User: The target is an SDR family NAD(P)-dependent oxidoreductase, possibly just one domain of it: MLPRQRGSLFFTGASGSLRGRANFAHFASAKAGLRNLAQSLAREFGPQGLHIAHFIIDGVIDGQMIRERFPEFVERMGADGALKPDAIAQTVFHIHQQHPSAWSHEVDLRPFKENW

The starting design is a nanobody: QVQLQESGGGLVQAGGSLRLSCTTSGFTFDDYTVSWFRQAPGEEREFVGAIYGLLGVTDYADSVKGRFTISRDNAKNTFYLQMNSLKTEDTAVYYCAASLPGLIVIEVDRLYAYWGQGTQVTVSS

Predicted starting complex, target first:
Amino acid sequence: MLPRQRGSLFFTGASGSLRGRANFAHFASAKAGLRNLAQSLAREFGPQGLHIAHFIIDGVIDGQMIRERFPEFVERMGADGALKPDAIAQTVFHIHQQHPSAWSHEVDLRPFKENW
Amino acid sequence: QVQLQESGGGLVQAGGSLRLSCTTSGFTFDDYTVSWFRQAPGEEREFVGAIYGLLGVTDYADSVKGRFTISRDNAKNTFYLQMNSLKTEDTAVYYCAASLPGLIVIEVDRLYAYWGQGTQVTVSS
Repeated sequence: MLPRQRGSLFFTGASGSLRGRANFAHFASAKAGLRNLAQSLAREFGPQGLHIAHFIIDGVIDGQMIRERFPEFVERMGADGALKPDAIAQTVFHIHQQHPSAWSHEVDLRPFKENW
Repeated sequence: QVQLQESGGGLVQAGGSLRLSCTTSGFTFDDYTVSWFRQAPGEEREFVGAIYGLLGVTDYADSVKGRFTISRDNAKNTFYLQMNSLKTEDTAVYYCAASLPGLIVIEVDRLYAYWGQGTQVTVSS
């Protein structure tokens, strides 16, 4: 049983293709399973004060590795065509700070130019 | 086979500085949340700060904000906690910890999968 504290556990999905991570790929290989896992954990542990949510990151993250390895790709996406890590972080911490009477559970993040 | 090992602890006078190191193996920094926690005798472990590798940003507990800085050196597989303007209440065993990949864990120590053994920091008046 977890003690009462202000903690969050956020699952991130759909971002793995840009990072090429084998461990993330194995973890996220069943996209529907990840969504169900996050939902199941939120139902079990949310009443104990743990805010569990699932972030669907639908787009290219404009991080240091992508800028270093594929600068022309970032340039071709244009202004704000890739997700800025600081912008993602602002939303993540905003959700962490939500009042417990009104928690978000599933959040899509995408650039405004993304076709979806 | 993720492993973490802290070093750099010691005795320092109030107002002084120390830098702790967390040497890592078995993971890629961009996949993980790495956090520092501390525990004083008889108290629960307390969140100090984190670097969220997926996002490339840091966050800090209010009690240390402005005084402590987390950084990383990918070439040395090492995370650092730079502690400035130390106070006697900063006396504790300091731990580095890492999440499972693909998770953002904020302030809940029990959700970190990998832990170092800790390094003692003692701040004298």

How does it sit on the target?

Advisor: All structures and outcomes here come from computation, and none has been measured. Numbering is sequential along each chain, not by an antibody scheme.

The binder's CDR3 runs alongside a target strand, with G102, I104 and I106 making backbone hydrogen bonds to target T12, F10 and S8, respectively. Binder I104 and I106 also reach a target helix, while L103 lies against target L9 and F11. From CDR2, Y52, L55, V57 and D59 cover that helix around target I88, A89 and F93. In CDR1, D31 forms a salt bridge with target R21.

User: True or false: relative to the starting design, Y52->G is predicted to favor binding.

Advisor: False; it is predicted to disfavor binding strongly. Binder Y52 rests against target F93, and with glycine there the nanobody has no reliable modelled placement. Removing the ring probably costs an aromatic contact and may loosen CDR2. The starting design remains the parent sequence, the best so far on which each trial builds.

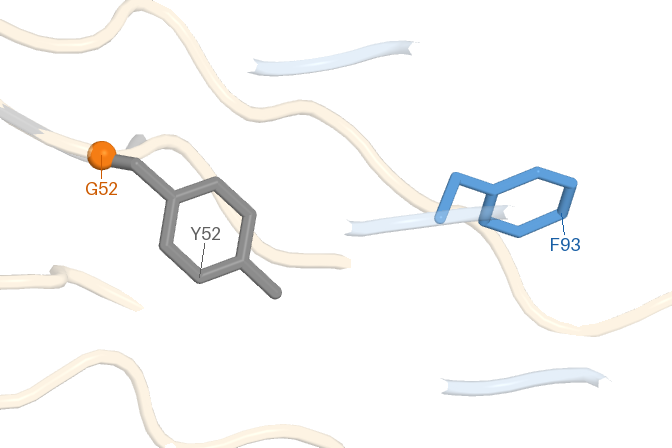
Y52->G beside target F93, with the old side chain in gray, the new in orange and target residues in blue. Here and below, any dashes link polar atoms that lie close in one sampled model; the discussion ignores those that don't recur across predictions.

User: Give a verdict on G102->R: tighter, looser, or the same predicted binding?

Advisor: Looser, by prediction. Binder G102 hydrogen-bonds through its backbone to target T12, whereas the arginine variant cannot be placed with confidence. A long, charged side chain may not fit where the backbones approach so closely. Glycine stays.

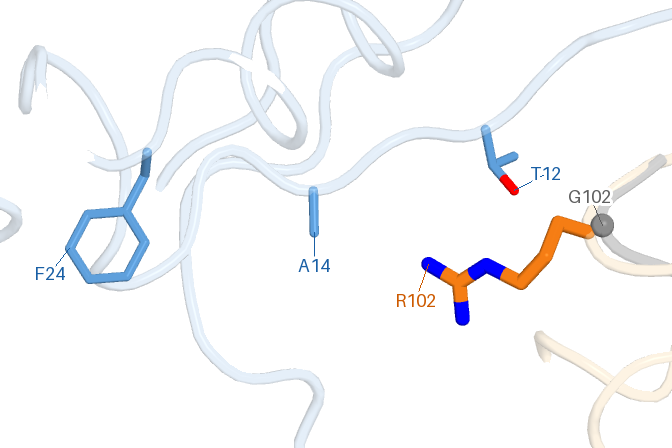
G102->R with target T12, A14 and F24.

User: Tell me whether V108->A improves the predicted affinity.

Advisor: No, predicted affinity is about steady. In CDR3, V108 leans on target loop residue G7, which the shorter alanine only grazes. That contact seems to contribute little, and the parent sequence is unchanged.

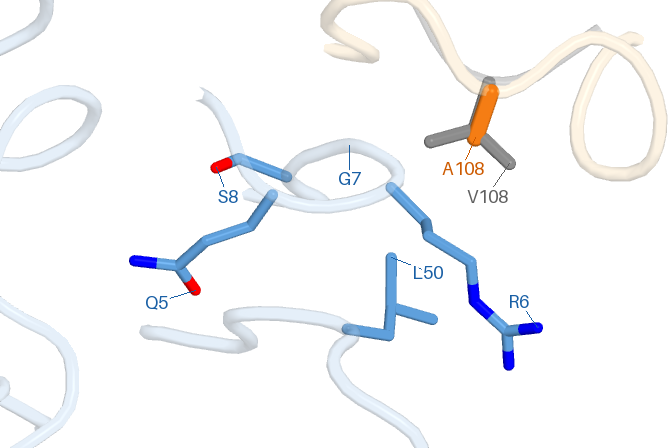
V108->A with target R6, G7, S8 and L50.

User: True or false: V105->R is expected to favor binding over the parent sequence.

Advisor: False; it is expected to disfavor binding greatly. Binder V105 only brushes target S8 and L9, yet arginine leaves no dependable binding arrangement. Those light contacts hardly explain the loss, but bulk and charge may disturb the paired stretch of CDR3. Valine stays.

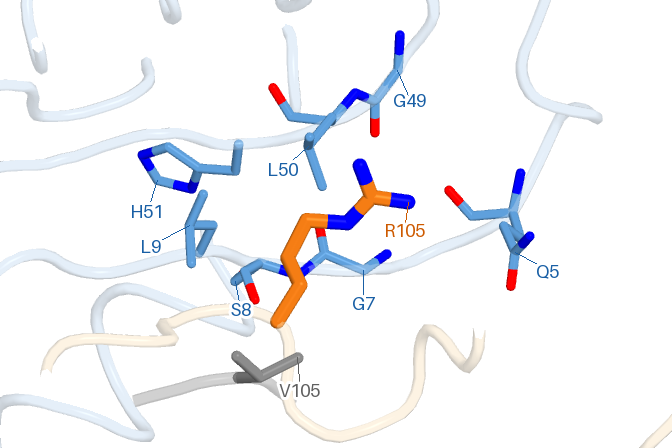
V105->R, laid onto the earlier design's pose, with target S8, L9, L50 and H51.

User: What is the verdict on L103->V: tighter, looser, or the same?

Advisor: About the same, as modelled. Like leucine, valine meets target L9 and F11, although binder I104 loses its packing against target F10. This greasy patch appears to accept a smaller hydrophobic residue, but the mutation is not kept.

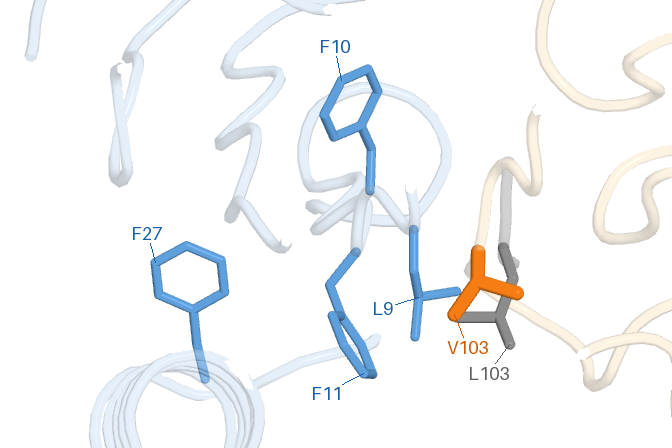
L103->V with target L9, F10, F11 and F27.

User: Does V108->A/R110->G improve affinity?

Advisor: No, computed affinity holds roughly level. Binder A108 trades valine's contact with target G7 for glancing ones with G7 and L50, and binder position 110 has no lasting contact either way. Binder E107 gains packing and a hydrogen bond with target H96, while binder I106 loses packing against target S8. Neither mutation is adopted from this trial.

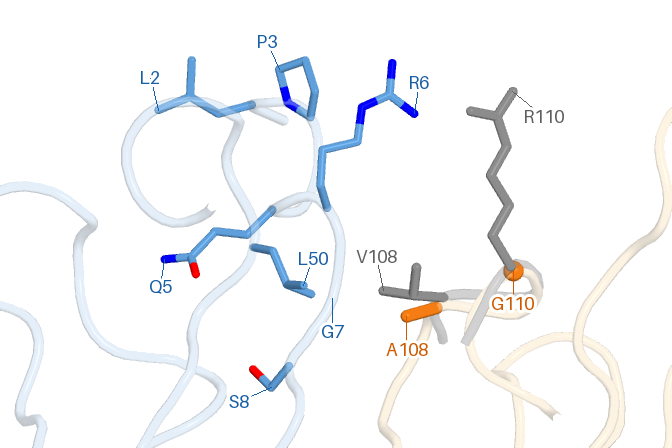
V108->A/R110->G with target R6, G7, S8 and L50.

User: True or false: relative to the parent sequence, G53->L/V108->A would favor binding.

Advisor: True, and the predicted gain is large, so this becomes the parent sequence. Position 53 in CDR2 makes no persistent target contact as glycine or leucine, and A108 again just skims target G7, so the contacts do not explain it. Because V108->A alone changes little, the gain points to G53->L, by itself or together with alanine. Leucine might steady the shape of CDR2.

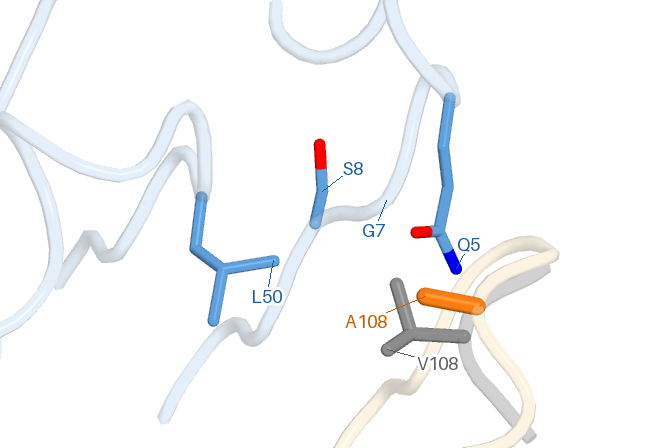
V108->A with target Q5, G7, S8 and L50.

User: Tighter, looser, or the same with L103->I/I104->L?

Advisor: Looser in the prediction, so the pair is dropped. Binder position 103 still meets target L9 and F11. Position 104 keeps its backbone bond to target F10 and its packing with F10, T12 and V92. With the partners unchanged, side-chain branching may affect the fit, but neither mutation can be singled out.

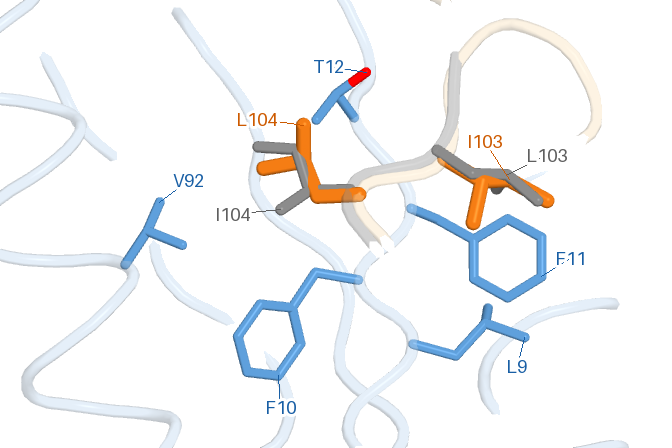
L103->I/I104->L with target L9, F10, F11, T12 and V92.

User: Tell me whether D109->E improves affinity for the target.

Advisor: Yes, predicted affinity improves, and E109 joins the parent sequence. Neither acid at this CDR3 position holds a steady target contact, but nearby binder E107 now lies against target H96 and hydrogen-bonds to it. The longer side chain may adjust the loop. However, the same contacts appear with V108->A/R110->G without a gain, so they are an incomplete explanation.

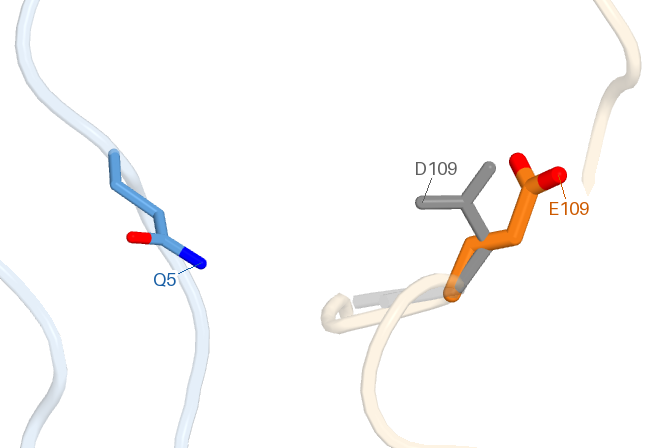
D109->E with target Q5.

User: True or false: L111->E would favor binding relative to the parent sequence.

Advisor: False; predicted binding is essentially unaffected. Glutamate in this CDR3 position touches target L9 and L50 as leucine does, perhaps through the nonpolar stem of its side chain. Binder E107 loses its hydrogen bond to target H96 at no evident cost. Leucine stays.

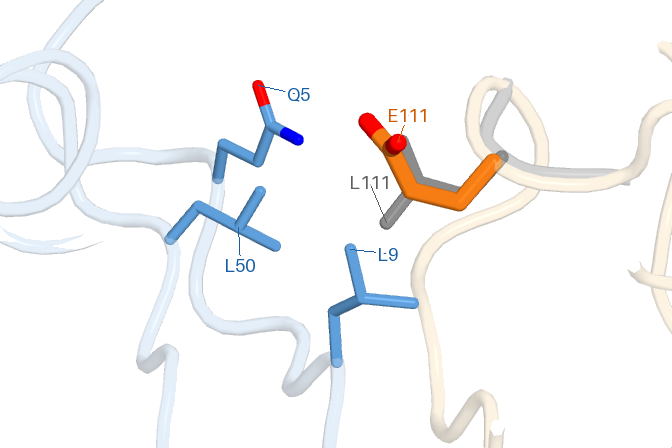
L111->E with target Q5, L9 and L50.

User: Give a verdict on I106->Y/E107->D: tighter, looser, or the same?

Advisor: Much looser, as computed. In the parent sequence, I106 bonds to the backbone of target S8 and nestles among F10, F93 and H96, while binder E107 also engages H96. The variant has no trustworthy placement and is discarded. Tyrosine may crowd the aromatic cluster, or aspartate may fall short of the histidine; this trial cannot separate them.

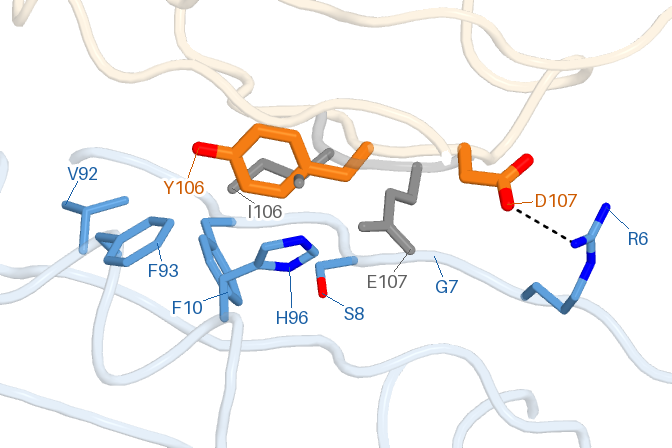
I106->Y/E107->D with target S8, F10, F93 and H96.

User: Does L55->A improve this binder's affinity?

Advisor: No, predicted affinity drops sharply. In CDR2, L55 covers I88 and A89 on the target helix, whereas alanine reaches only A89. Leucine's length probably serves to bury the hydrophobic surface of target I88, and it is retained.

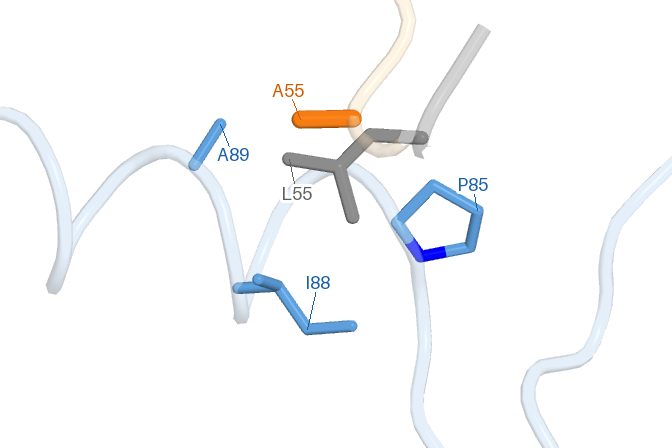
L55->A with target P85, I88 and A89.

User: True or false: compared with the parent sequence, E107->T would favor binding.

Advisor: False; it heavily disfavors modelled binding. Binder E107 offers target H96 both packing and a hydrogen bond, while threonine makes only faint contact with target R6, G7 and H96. Since L111->E loses that bond harmlessly, glutamate's reach or charge may matter more than the bond itself. E107 stays.

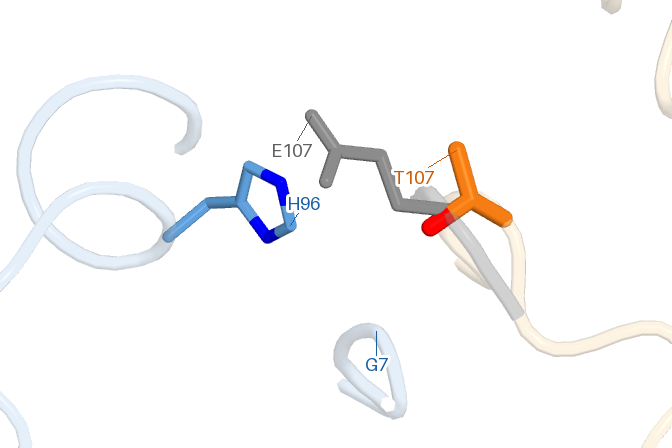
E107->T with target G7 and H96.

User: Is binding tighter, looser, or the same with L103->M?

Advisor: Predicted binding is about the same. Methionine takes over leucine's contacts with target L9 and F11. Together with the valine result, this suggests that the patch accommodates several hydrophobic shapes. The parent sequence keeps leucine.

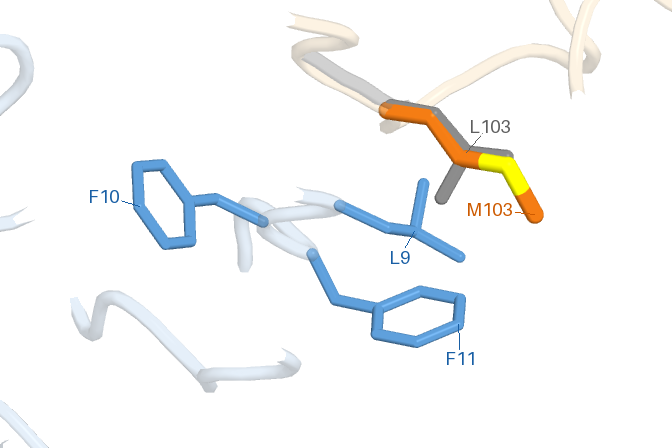
L103->M with target L9, F10 and F11.

User: Tell me whether V57->L/A108->V improves affinity.

Advisor: No, expected affinity falls steeply, and the pair is not kept. Binder L57 adds target F93 to the existing A89 contact, V108 settles against target G7 and L50 where alanine only grazes, and binder D30 picks up target M65. These added contacts do not explain a loss. Leucine might crowd the helix, or valine might suit the current parent sequence poorly, but neither is tested alone in this background.

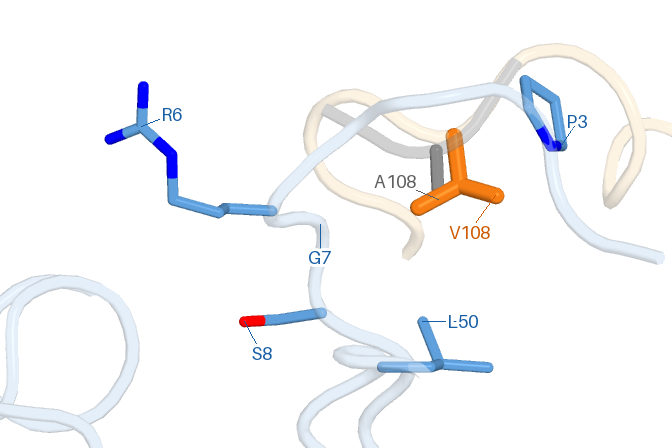
A108->V with target R6, G7, S8 and L50.

User: True or false: Y52->I/I104->H would favor binding over the parent sequence.

Advisor: False; predicted binding is far weaker, with no convincing arrangement of the complex. In the parent sequence, Y52 meets target F93, and I104 pairs with target F10 while tucking against F10, T12 and V92. Losing the aromatic ring, putting polar histidine in a mostly greasy site, or both could be responsible. Neither mutation is carried forward.

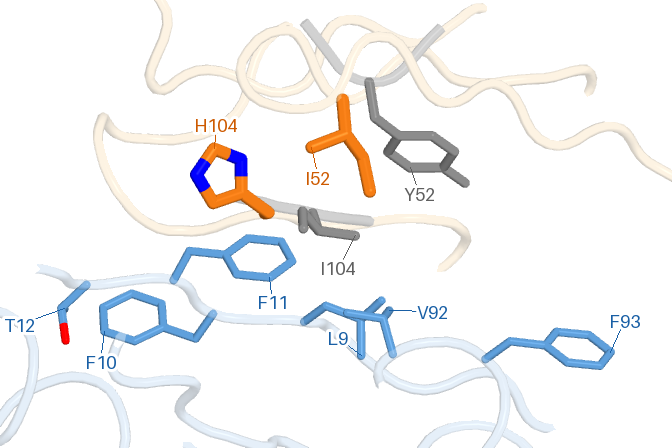
Y52->I/I104->H with target F10, T12, V92 and F93.

User: Which design is best overall?

Advisor: The one carrying G53->L/V108->A/D109->E, which is predicted to bind far better than the start and has a confidently modelled interface.

Its sequence is: QVQLQESGGGLVQAGGSLRLSCTTSGFTFDDYTVSWFRQAPGEEREFVGAIYLLLGVTDYADSVKGRFTISRDNAKNTFYLQMNSLKTEDTAVYYCAASLPGLIVIEAERLYAYWGQGTQVTVSS

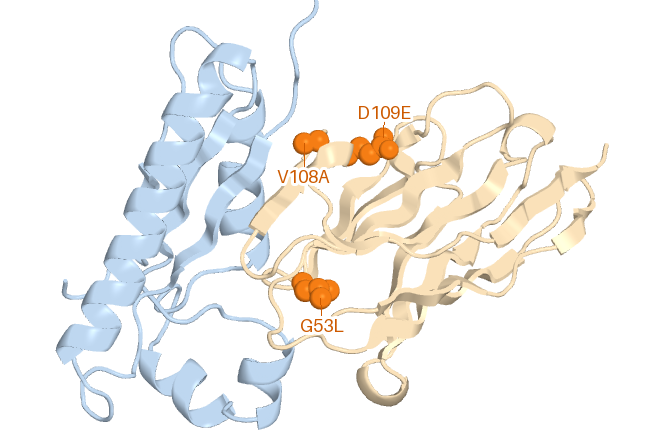
The whole final complex, with the target in pale blue, the binder in pale orange and side chains that differ from the start as orange spheres.

User: What does this target want from a binder?

Advisor: The predictions favor a CDR3 that pairs with the target strand from S8 to T12. That means glycine at binder position 102, valine at 105, isoleucines at 104 and 106 packed between strand and helix, and glutamate at 107 reaching target H96. Binder position 103 accepts leucine, valine or methionine, and 111 accepts leucine or glutamate.

In CDR2, they favor tyrosine at 52 against target F93 and leucine at 55 against target I88 and A89, with binder V57 alongside. They also favor binder L53 with A108, and E109, although these residues make little direct contact and may act through loop shape.

They argue against arginine at binder position 102 or 105, and against trimming Y52, L55 or E107. The paired changes at 103/104, 106/107, 57/108 and 52/104 also lower predicted affinity, in some cases while keeping or adding contacts, so touching more of the target is no guarantee of a better design.